# Substitutions in a minibinder against an acyl-homoserine-lactone synthase

Target, an acyl-homoserine-lactone synthase from Alphaproteobacteria: MLHIVETPIRSACTDLLDRMHELRARVFHDRLQWNVSVQDGKEIDAFDAADPLYLLSVNEETGRLEGSVRLLPTTGPNMLRDVFSVLLPTGTTVESPIIWESSRFCIEPDMAHMGEGRIHKVTTELLSGLVEVGLLAGLSHIVSVYDARMSRIFKASDCKAEVIGMPTKIGRVLTYAGLFEISEAVRDRIASKGGITTPVLSPTGVKGLLAA

Starting design, a 94-residue minibinder: MSFEEIEEAYERRIEKMLEWFESKGNIPSDEKAEQLMRKFDRLEKLGDKERVARFIERLIDKAERKGDERLAELFREVKRRFVERYGLSERFLR

This is the structural model for those sequences.
């Protein structure tokens, strides 16, 4: 089940957000060795202060946080605009009230608690949840900066991207910018591929998203 | 959550979109209408088409009362597109 955390309720979600920042540190710093800042076991960047929305996959039986992804409006600070603009054609921006950016897509790497089946389920849940959020917020697209590993995950989930500009090697990593269409057909395709038959967003999350 | 509460949430989002359009200064009217239509298309999925059309009419009335004729015309264009897309009675086009 996906929890939605955004500015109005962040102060009530301190423990869950701490666990998310710890998860990001385990994935992006410890496992992937990205050049990110970690303090007290938590990975936090400047965009976490830019009024983000977080989708958080929580195991209903154990209460464990198993996955997360961050959304930012493209009309404000975001990673594509402010860090990865080299991926875009010269003179091009992706800046629209109906496009949000996803970043920091990560799944719990601890195999003592995660098998391949669980990893696949949480991955599909988060991808379906991104489209559900986009539908509720009236978005046309979600844009993301991603690597070859994530490109394979998108393909396996029938989550088709329109690649913008030219994939570019940033450091050692071939990096893409992609637009992902938001529609009921796309939501249904991803959900069907993952065996999801009901909405993945919690009812409280939906109410919060509409009230923001 | 009542549909009235949903309409209020969408109105706040629409206000943020309008602030964005104003801050950019040179967004074509056709593009503004297209992006606004995305919000009303989603709202129609949450309610019914006649209720959404009346909601747009309230936004037109609000813009007119403020004396903001450019905004009123923008919402009239959005209403025209919405009525056409969802096959509503032509009485909404007055």
């Amino acid at each position: 089940m996906l929890h939605i955390v955004e500015t109005p309720i962040r102060s009530a979600c301190t423990d869950l957000l701490d666990r998310m920042h710890e998860l990001r540190a385990r994935v992006f710093h410890d496992r992937l060795q990205w050049n990110v800042s970690v303090q007290d076991g938590k990975e936090i960047d400047a965009f976490d202060a830019a009024d983000p929305l977080y989708l958080l996959s929580v195991n209903e039986e154990t209460g464990r946080l198993e996955g997360s992804v961050r959304l930012l409006p493209t009309t404000g600070p975001n990673m594509l605009r402010d860090v990865f603009s080299v991926l875009l054609p010269t003179g091009t921006t992706v800046e629209s009230p109906i496009i949000w950016e996803s970043s920091r897509f990560c799944i719990e790497p601890d195999m003592a608690h995660m098998g391949e089946g669980r990893i696949h389920k949480v991955t599909t849940e988060l991808l379906s949840g991104l489209v559900e959020v986009g539908l509720l917020a009236g978005l046309s697209h979600i844009v993301s900066v991603y690597d070859a590993r994530m490109s394979r995950i998108f393909k396996a989930s029938d989550c088709k991207a329109e690649v913008i500009g030219m994939p570019t090697k940033i450091g050692r990593v071939l990096t893409y910018a992609g637009l992902f269409e938001i529609s009921e057909a796309v939501r249904d395709r991803i959900a069907s591929k993952g065996g999801i038959t009901t909405p993945v967003l919690s009812p409280t999350g939906v109410k919060g998203l509409l009230a923001a | 959550m009542s549909f009235e509460e949903i309409e209020e949430a969408y109105e706040r989002r629409i206000e943020k979109m309008l602030e964005w359009f104003e801050s950019k200064g040179n967004i074509p009217s056709d593009e503004k209408a297209e992006q606004l239509m995305r919000k009303f298309d989603r709202l129609e999925k949450l309610g019914d088409k006649e209720r959404v059309a009346r909601f747009i009419e309230r936004l037109i009335d609000k813009a007119e009362r403020k004396g903001d004729e450019r905004l009123a015309e923008l919402f009239r264009e959005v209403k025209r597109r919405f009525v056409e897309r969802y096959g509503l009675s032509e009485r909404f086009l007055r």

The site spanned target loops (Thr75, Glu95 to Ile98, Gly138 to Ser140, Ile182) and neighbouring helical residues (Leu135 to Ala137, Glu184, Leu210, Ala211). The binder approached it with two helices. Helix 1 presented Tyr10, Arg12, Arg13, Met17, Trp20 and Lys24, and helix 2 presented Gln35, Arg38, Lys39, Arg42 and Lys45.

All structures were predicted and all outcomes computed from their interfaces; nothing was measured. Each step was compared with the reference, the best design up to that point, which was initially the starting design.

1. Computed against the reference, Arg13→His was flat for binding. Arg13, on binder helix 1, had hydrogen-bonded to the backbone of target Leu209 and rested against Leu210. The histidine bonded to the backbone of target Leu210 instead and lay against Ala212. One polar side chain apparently stood in for another along the target's C-terminal stretch. The substitution was not kept.

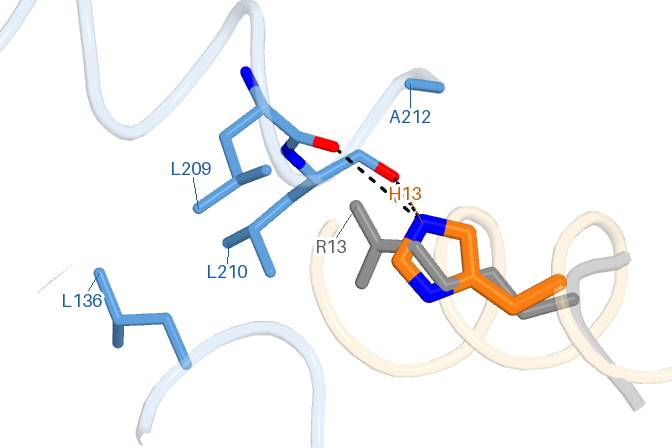
Arg13→His, with the old side chain in gray, the new one in orange, and target Leu136, Leu209, Leu210 and Ala212 in blue. Throughout, dashed lines are the polar contacts of just the one model drawn; the description keeps to bonds found in a majority of the models.

2. Trp20→Asn together with Arg42→His rendered the binder less potent in predicted binding. Trp20 on helix 1 had covered target Thr75, Glu95 and Pro97, while Arg42 on helix 2 had leaned on target Leu135 and Gly138. The variant could not be placed reliably, so its contacts were unknown. Replacing a broad indole with a small amide plausibly cost buried surface, but the two effects could not be separated. Neither substitution was kept.

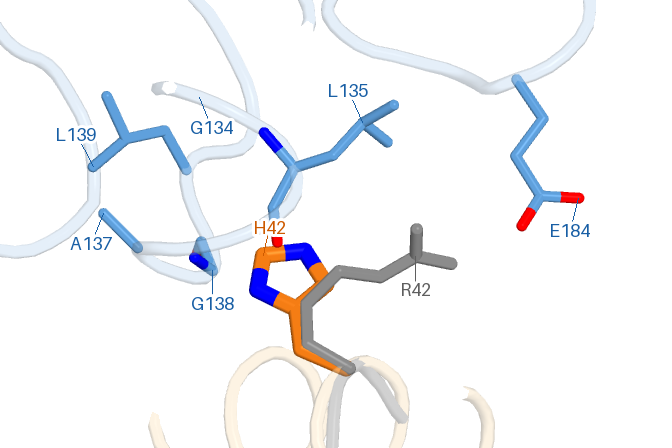
Arg42→His, with the variant laid onto the earlier design's pose, near target Leu135, Gly138 and Glu184.

3. The predicted outcome of Tyr10→Phe with Lys39→Leu was a complex of about unchanged stability. Without its hydroxyl, binder residue 10 lost its hydrogen bond to the backbone of target Leu136 and only grazed Leu136 and Leu210. On helix 2, Leu39 exchanged the lysine's bond to the backbone of target Ala137 for packing against Gly138, and binder Arg13 picked up a bond to that Ala137 backbone. Gains and losses may have cancelled. The reference stood.

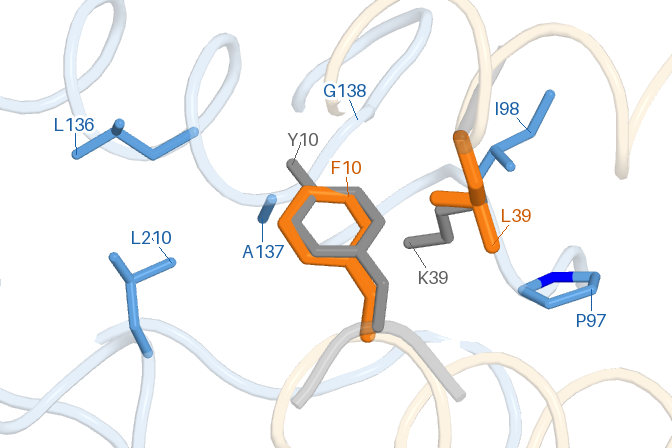
Tyr10→Phe and Lys39→Leu among target Pro97, Ile98, Leu136, Ala137, Gly138 and Leu210.

4. Phe21→Val, computed against the reference, was negative for binding. Phe21 on helix 1 had made only glancing contact with target Pro97, and the valine variant gave no dependable model of the complex. So light a contact hardly explained the loss. The large ring may have supported neighbouring binder residues, a role that suits the small, β-branched valine poorly. The substitution was dropped.

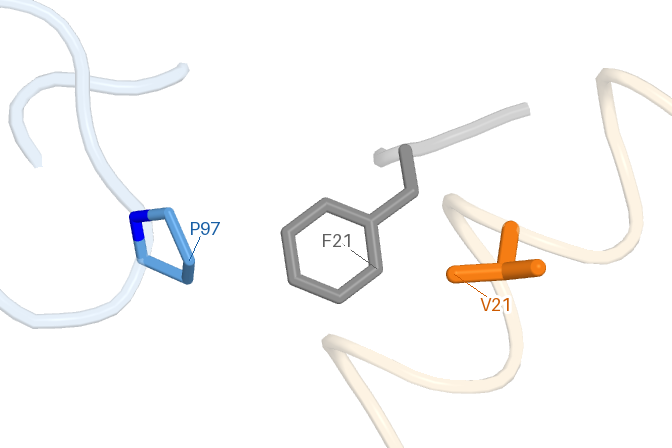
Phe21→Val beside target Pro97.

5. Phe21→Trp combined with Arg42→Gln made the binder more potent at binding the target, as modelled. Trp21 brushed target Pro97 as lightly as the phenylalanine had. Gln42 stayed against target Leu135 and met Leu136 in place of Gly138, while binder Arg38 lost its hydrogen bond to the backbone of target Leu139. A shorter, neutral side chain may have suited those leucines better than arginine, but this step alone could credit neither substitution. Both were carried into the new reference.

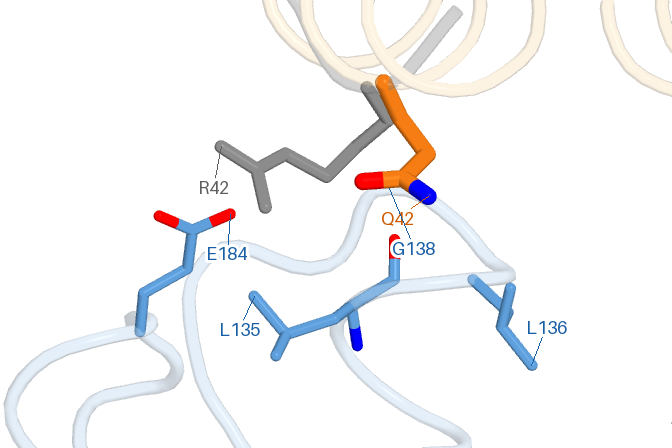
Arg42→Gln with target Leu135, Leu136, Gly138 and Glu184.

6. Glu22→Lys left the predicted stability of the complex essentially unchanged. Neither side chain at this helix 1 position made lasting contact with the target, which probably explained why even a charge reversal was tolerated. The reference retained Glu22.

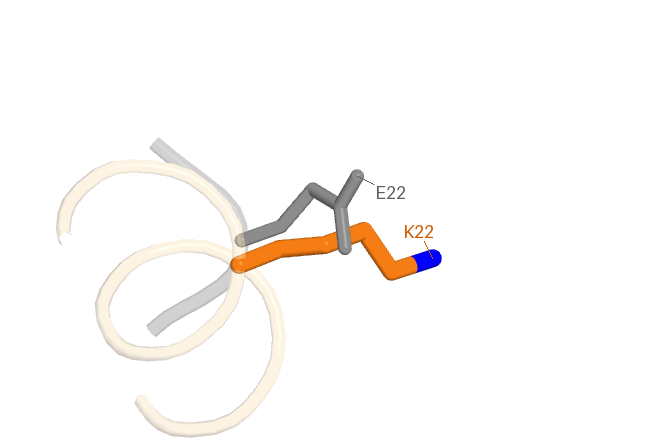
Glu22→Lys, with no target residue close enough to be drawn.

7. Computed against the reference, Lys24→Thr was strongly negative for binding. Lys24 on helix 1 had formed a salt bridge with target Glu95, and with threonine no trustworthy binding arrangement emerged. Threonine is short and uncharged, so the loss of that ion pair was the likely cause, perhaps compounded by its weaker preference for helices. Lys24 stayed.

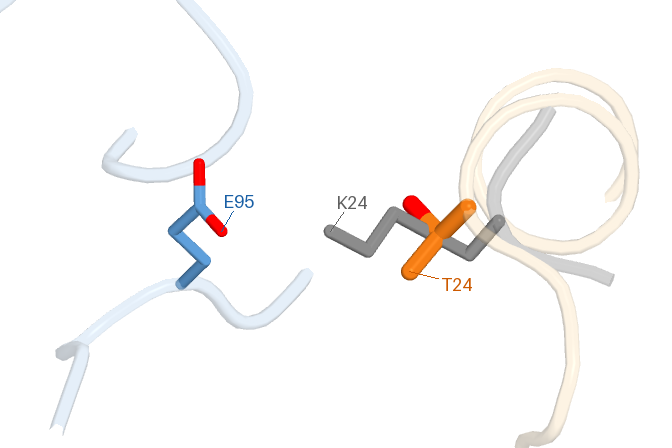
Lys24→Thr, with the variant laid onto the earlier design's pose, opposite target Glu95.

8. Trp21→Phe rendered the binder less potent in the prediction. Both rings only skimmed target Pro97, so the contacts did not explain the difference. Because Gln42 remained, this reversal isolated binder position 21 and showed that tryptophan contributed in that background. Taken with step 4, it suggested that a larger aromatic side chain helped here, possibly by bracing the binder's own structure. Trp21 was retained.

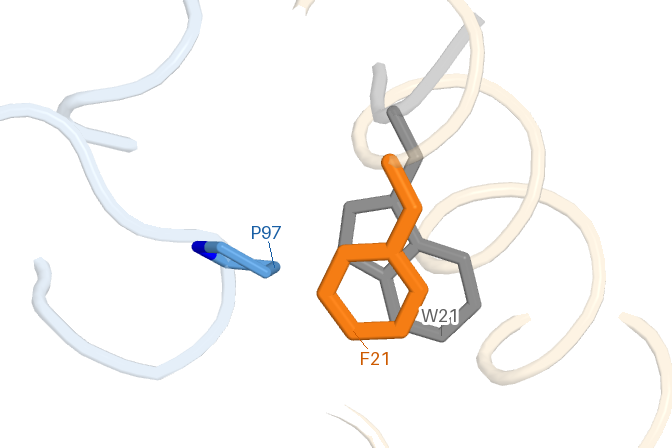
Trp21→Phe next to target Pro97.

9. The modelled outcome of Ala9→Ser was a complex about as stable as the reference. Ala9 on helix 1 had sat against target Ala211, whereas the serine touched target Leu210 and hydrogen-bonded to its backbone. Further bonds to the target backbone appeared, from binder Arg13 to Leu136 and from binder Arg38 to Leu139 and Ile182. These brought no clear benefit, perhaps because polar groups must give up bonds to water in order to pair at an interface. The serine was not adopted.

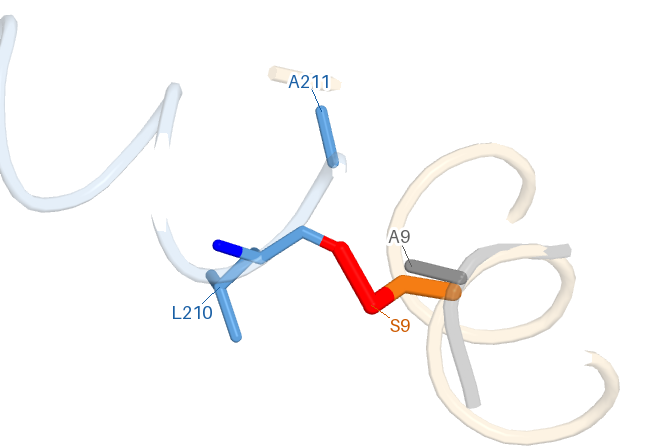
Ala9→Ser near target Leu210 and Ala211.

10. Arg12→Pro with Gln42→Met was computed to be negative for binding relative to the reference. Arg12 had hydrogen-bonded to the backbone of target Ala211 and Ala212, and the proline held no persistent contact. Met42 lay against target Leu135 and Leu136, as the glutamine had. Proline was the likelier cause, since it cannot donate those bonds and would tend to distort helix 1, but it was never tested alone. Both substitutions were discarded.

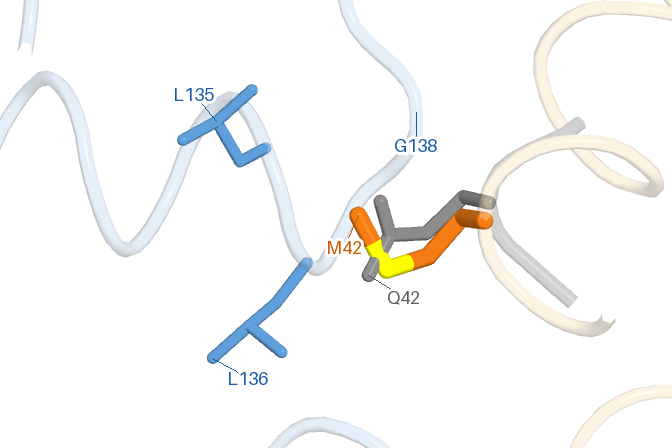
Gln42→Met with target Leu135, Leu136 and Gly138.

11. Tyr10→Asn lowered the binder's predicted potency. The tyrosine had reached from helix 1 to hydrogen-bond with the backbone of target Leu136, a residue the asparagine scarcely met. Asparagine can also donate hydrogen bonds, but it was probably too short to span this gap, and it lacked the ring that phenylalanine had preserved in step 3. Tyr10 stayed.

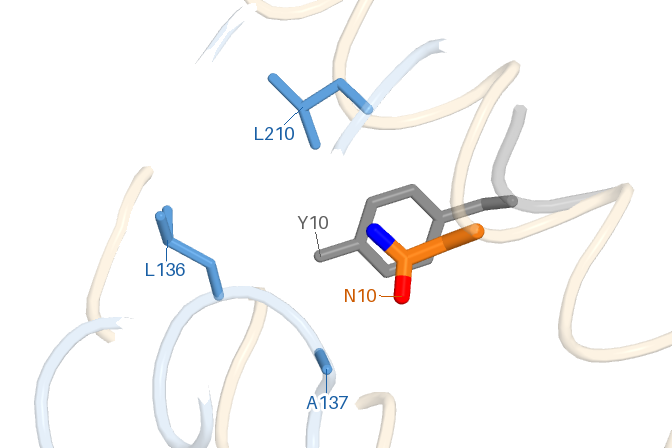
Tyr10→Asn facing target Leu136, Ala137 and Leu210.

12. Lys24→His destabilized the modelled complex. The salt bridge to target Glu95 disappeared, and the histidine found no consistent partner on the target. Histidine is shorter than lysine and mostly uncharged at neutral pH. Together with the threonine result, this suggested that binder position 24 needed reach and positive charge, and that polarity alone was insufficient. The reference was unchanged.

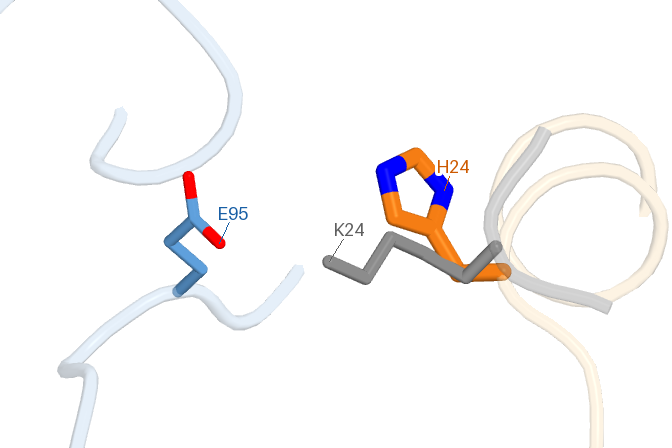
Lys24→His opposite target Glu95.

13. Computed against the reference, Arg13→Ile was strongly negative for binding. The arginine had hydrogen-bonded to the backbone of target Leu209, and the isoleucine variant could not be positioned with confidence. Histidine, tolerated here in the starting design, had still bonded to the target backbone. The contrast suggested that binder position 13 needed a side chain capable of hydrogen bonding, which isoleucine is not. Arg13 was retained.

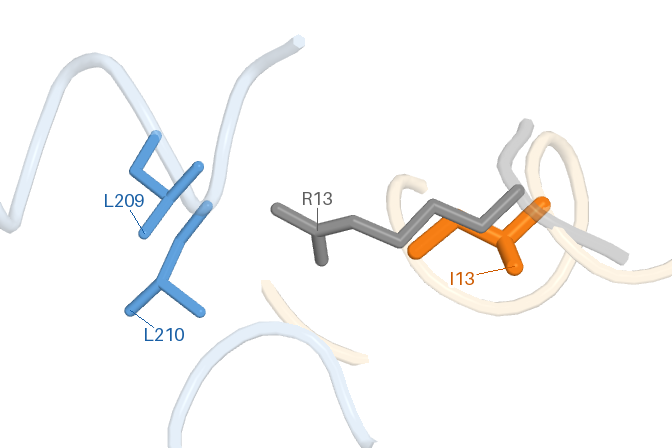
Arg13→Ile near target Leu209 and Leu210.

14. Lys39→Leu rendered the binder far more potent in predicted binding. The lysine's hydrogen bond to the backbone of target Ala137 was lost, and the leucine made only faint contact with Ala137 and Gly138. The new contacts came on helix 1, where binder Arg13 bonded to the backbone of target Pro97 and Ala137, and binder Tyr10 settled against target Leu210. Removing the lysine may have freed Ala137 for Arg13 and relieved repulsion between the two positive side chains. The same Ala137 bond had appeared in step 3 without a net gain. Tyr10→Phe may have masked the benefit there, although that design also lacked Trp21 and Gln42. Leu39 was carried into the new reference.

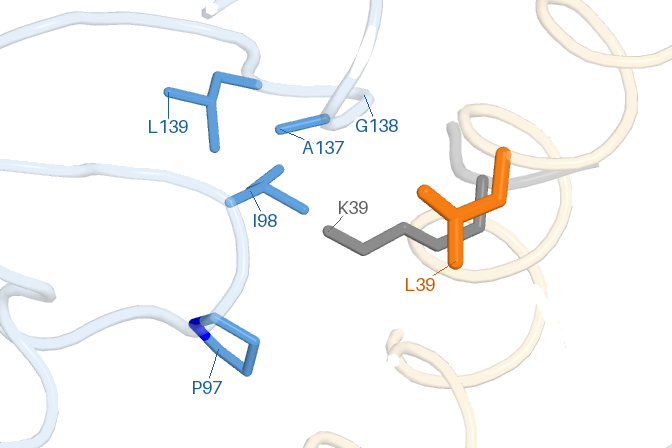
Lys39→Leu among target Pro97, Ile98, Ala137, Gly138 and Leu139.

15. The predicted outcome of Arg38→Ile was a greatly destabilized complex. Arg38 on helix 2 had lain along target Ile98, Gly138 and Ser140 and hydrogen-bonded to the backbone of Gly138 and Leu139. Isoleucine preserved only the packing against Ile98 and Ser140. Binder Tyr10 also came away from target Leu210, and binder Gln42 shifted from target Leu136 to Gly138. Nonpolar contact alone seemed unable to replace a long side chain donating hydrogen bonds to this loop. Arg38 stayed.

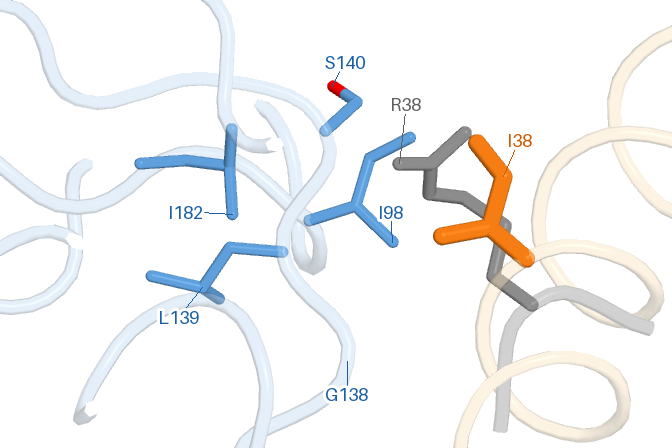
Arg38→Ile with target Ile98, Gly138, Leu139, Ser140 and Ile182.

The best design overall was the reference from step 14, carrying Phe21→Trp, Lys39→Leu and Arg42→Gln. It was predicted to bind far better than the starting design, and its interface was modelled with confidence.

Final design: MSFEEIEEAYERRIEKMLEWWESKGNIPSDEKAEQLMRLFDQLEKLGDKERVARFIERLIDKAERKGDERLAELFREVKRRFVERYGLSERFLR

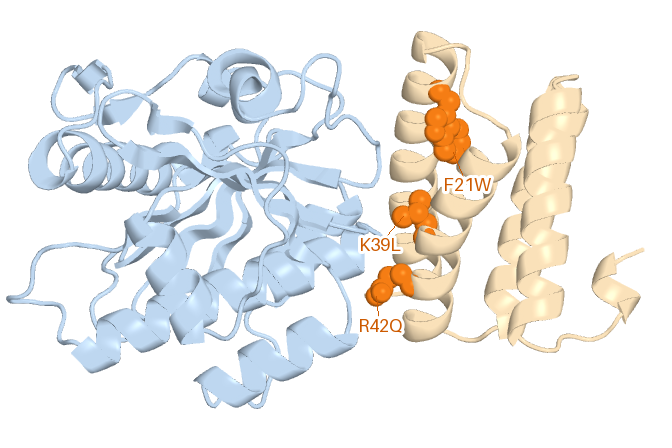
The whole final complex, with the target in pale blue, the binder in pale orange, and the side chains of Phe21→Trp, Lys39→Leu and Arg42→Gln as orange spheres.

Against this target, the predictions favored side chains able to reach and hydrogen-bond to its backbone. In the final design, binder Tyr10 did so at target Leu136, Arg12 at target Ala211, Arg13 at target Pro97 and Ala137, and Arg38 at target Gly138 and Leu139. They also favored a long, positive side chain at binder position 24, opposite target Glu95, and a large aromatic at position 21. Leucine was preferred to lysine at position 39, apparently because it left Ala137 available to Arg13.

Other positions rested on less direct evidence. Binder Trp20 covered target Thr75, Glu95 and Pro97, and the neutral Gln42 met target Leu135 and Leu136, but these positions, like 12, were changed only in paired substitutions. Binder Met1, Met17, Gln35 and Lys45, the last forming a salt bridge with target Glu184, were never varied.

The predictions argued against isoleucine at binder positions 13 and 38, shorter uncharged residues at 24, smaller side chains at 21, a short amide at 10, and probably proline within helix 1. They were indifferent to added hydrogen bonding at position 9 and to a charge reversal at position 22, outside the contact surface.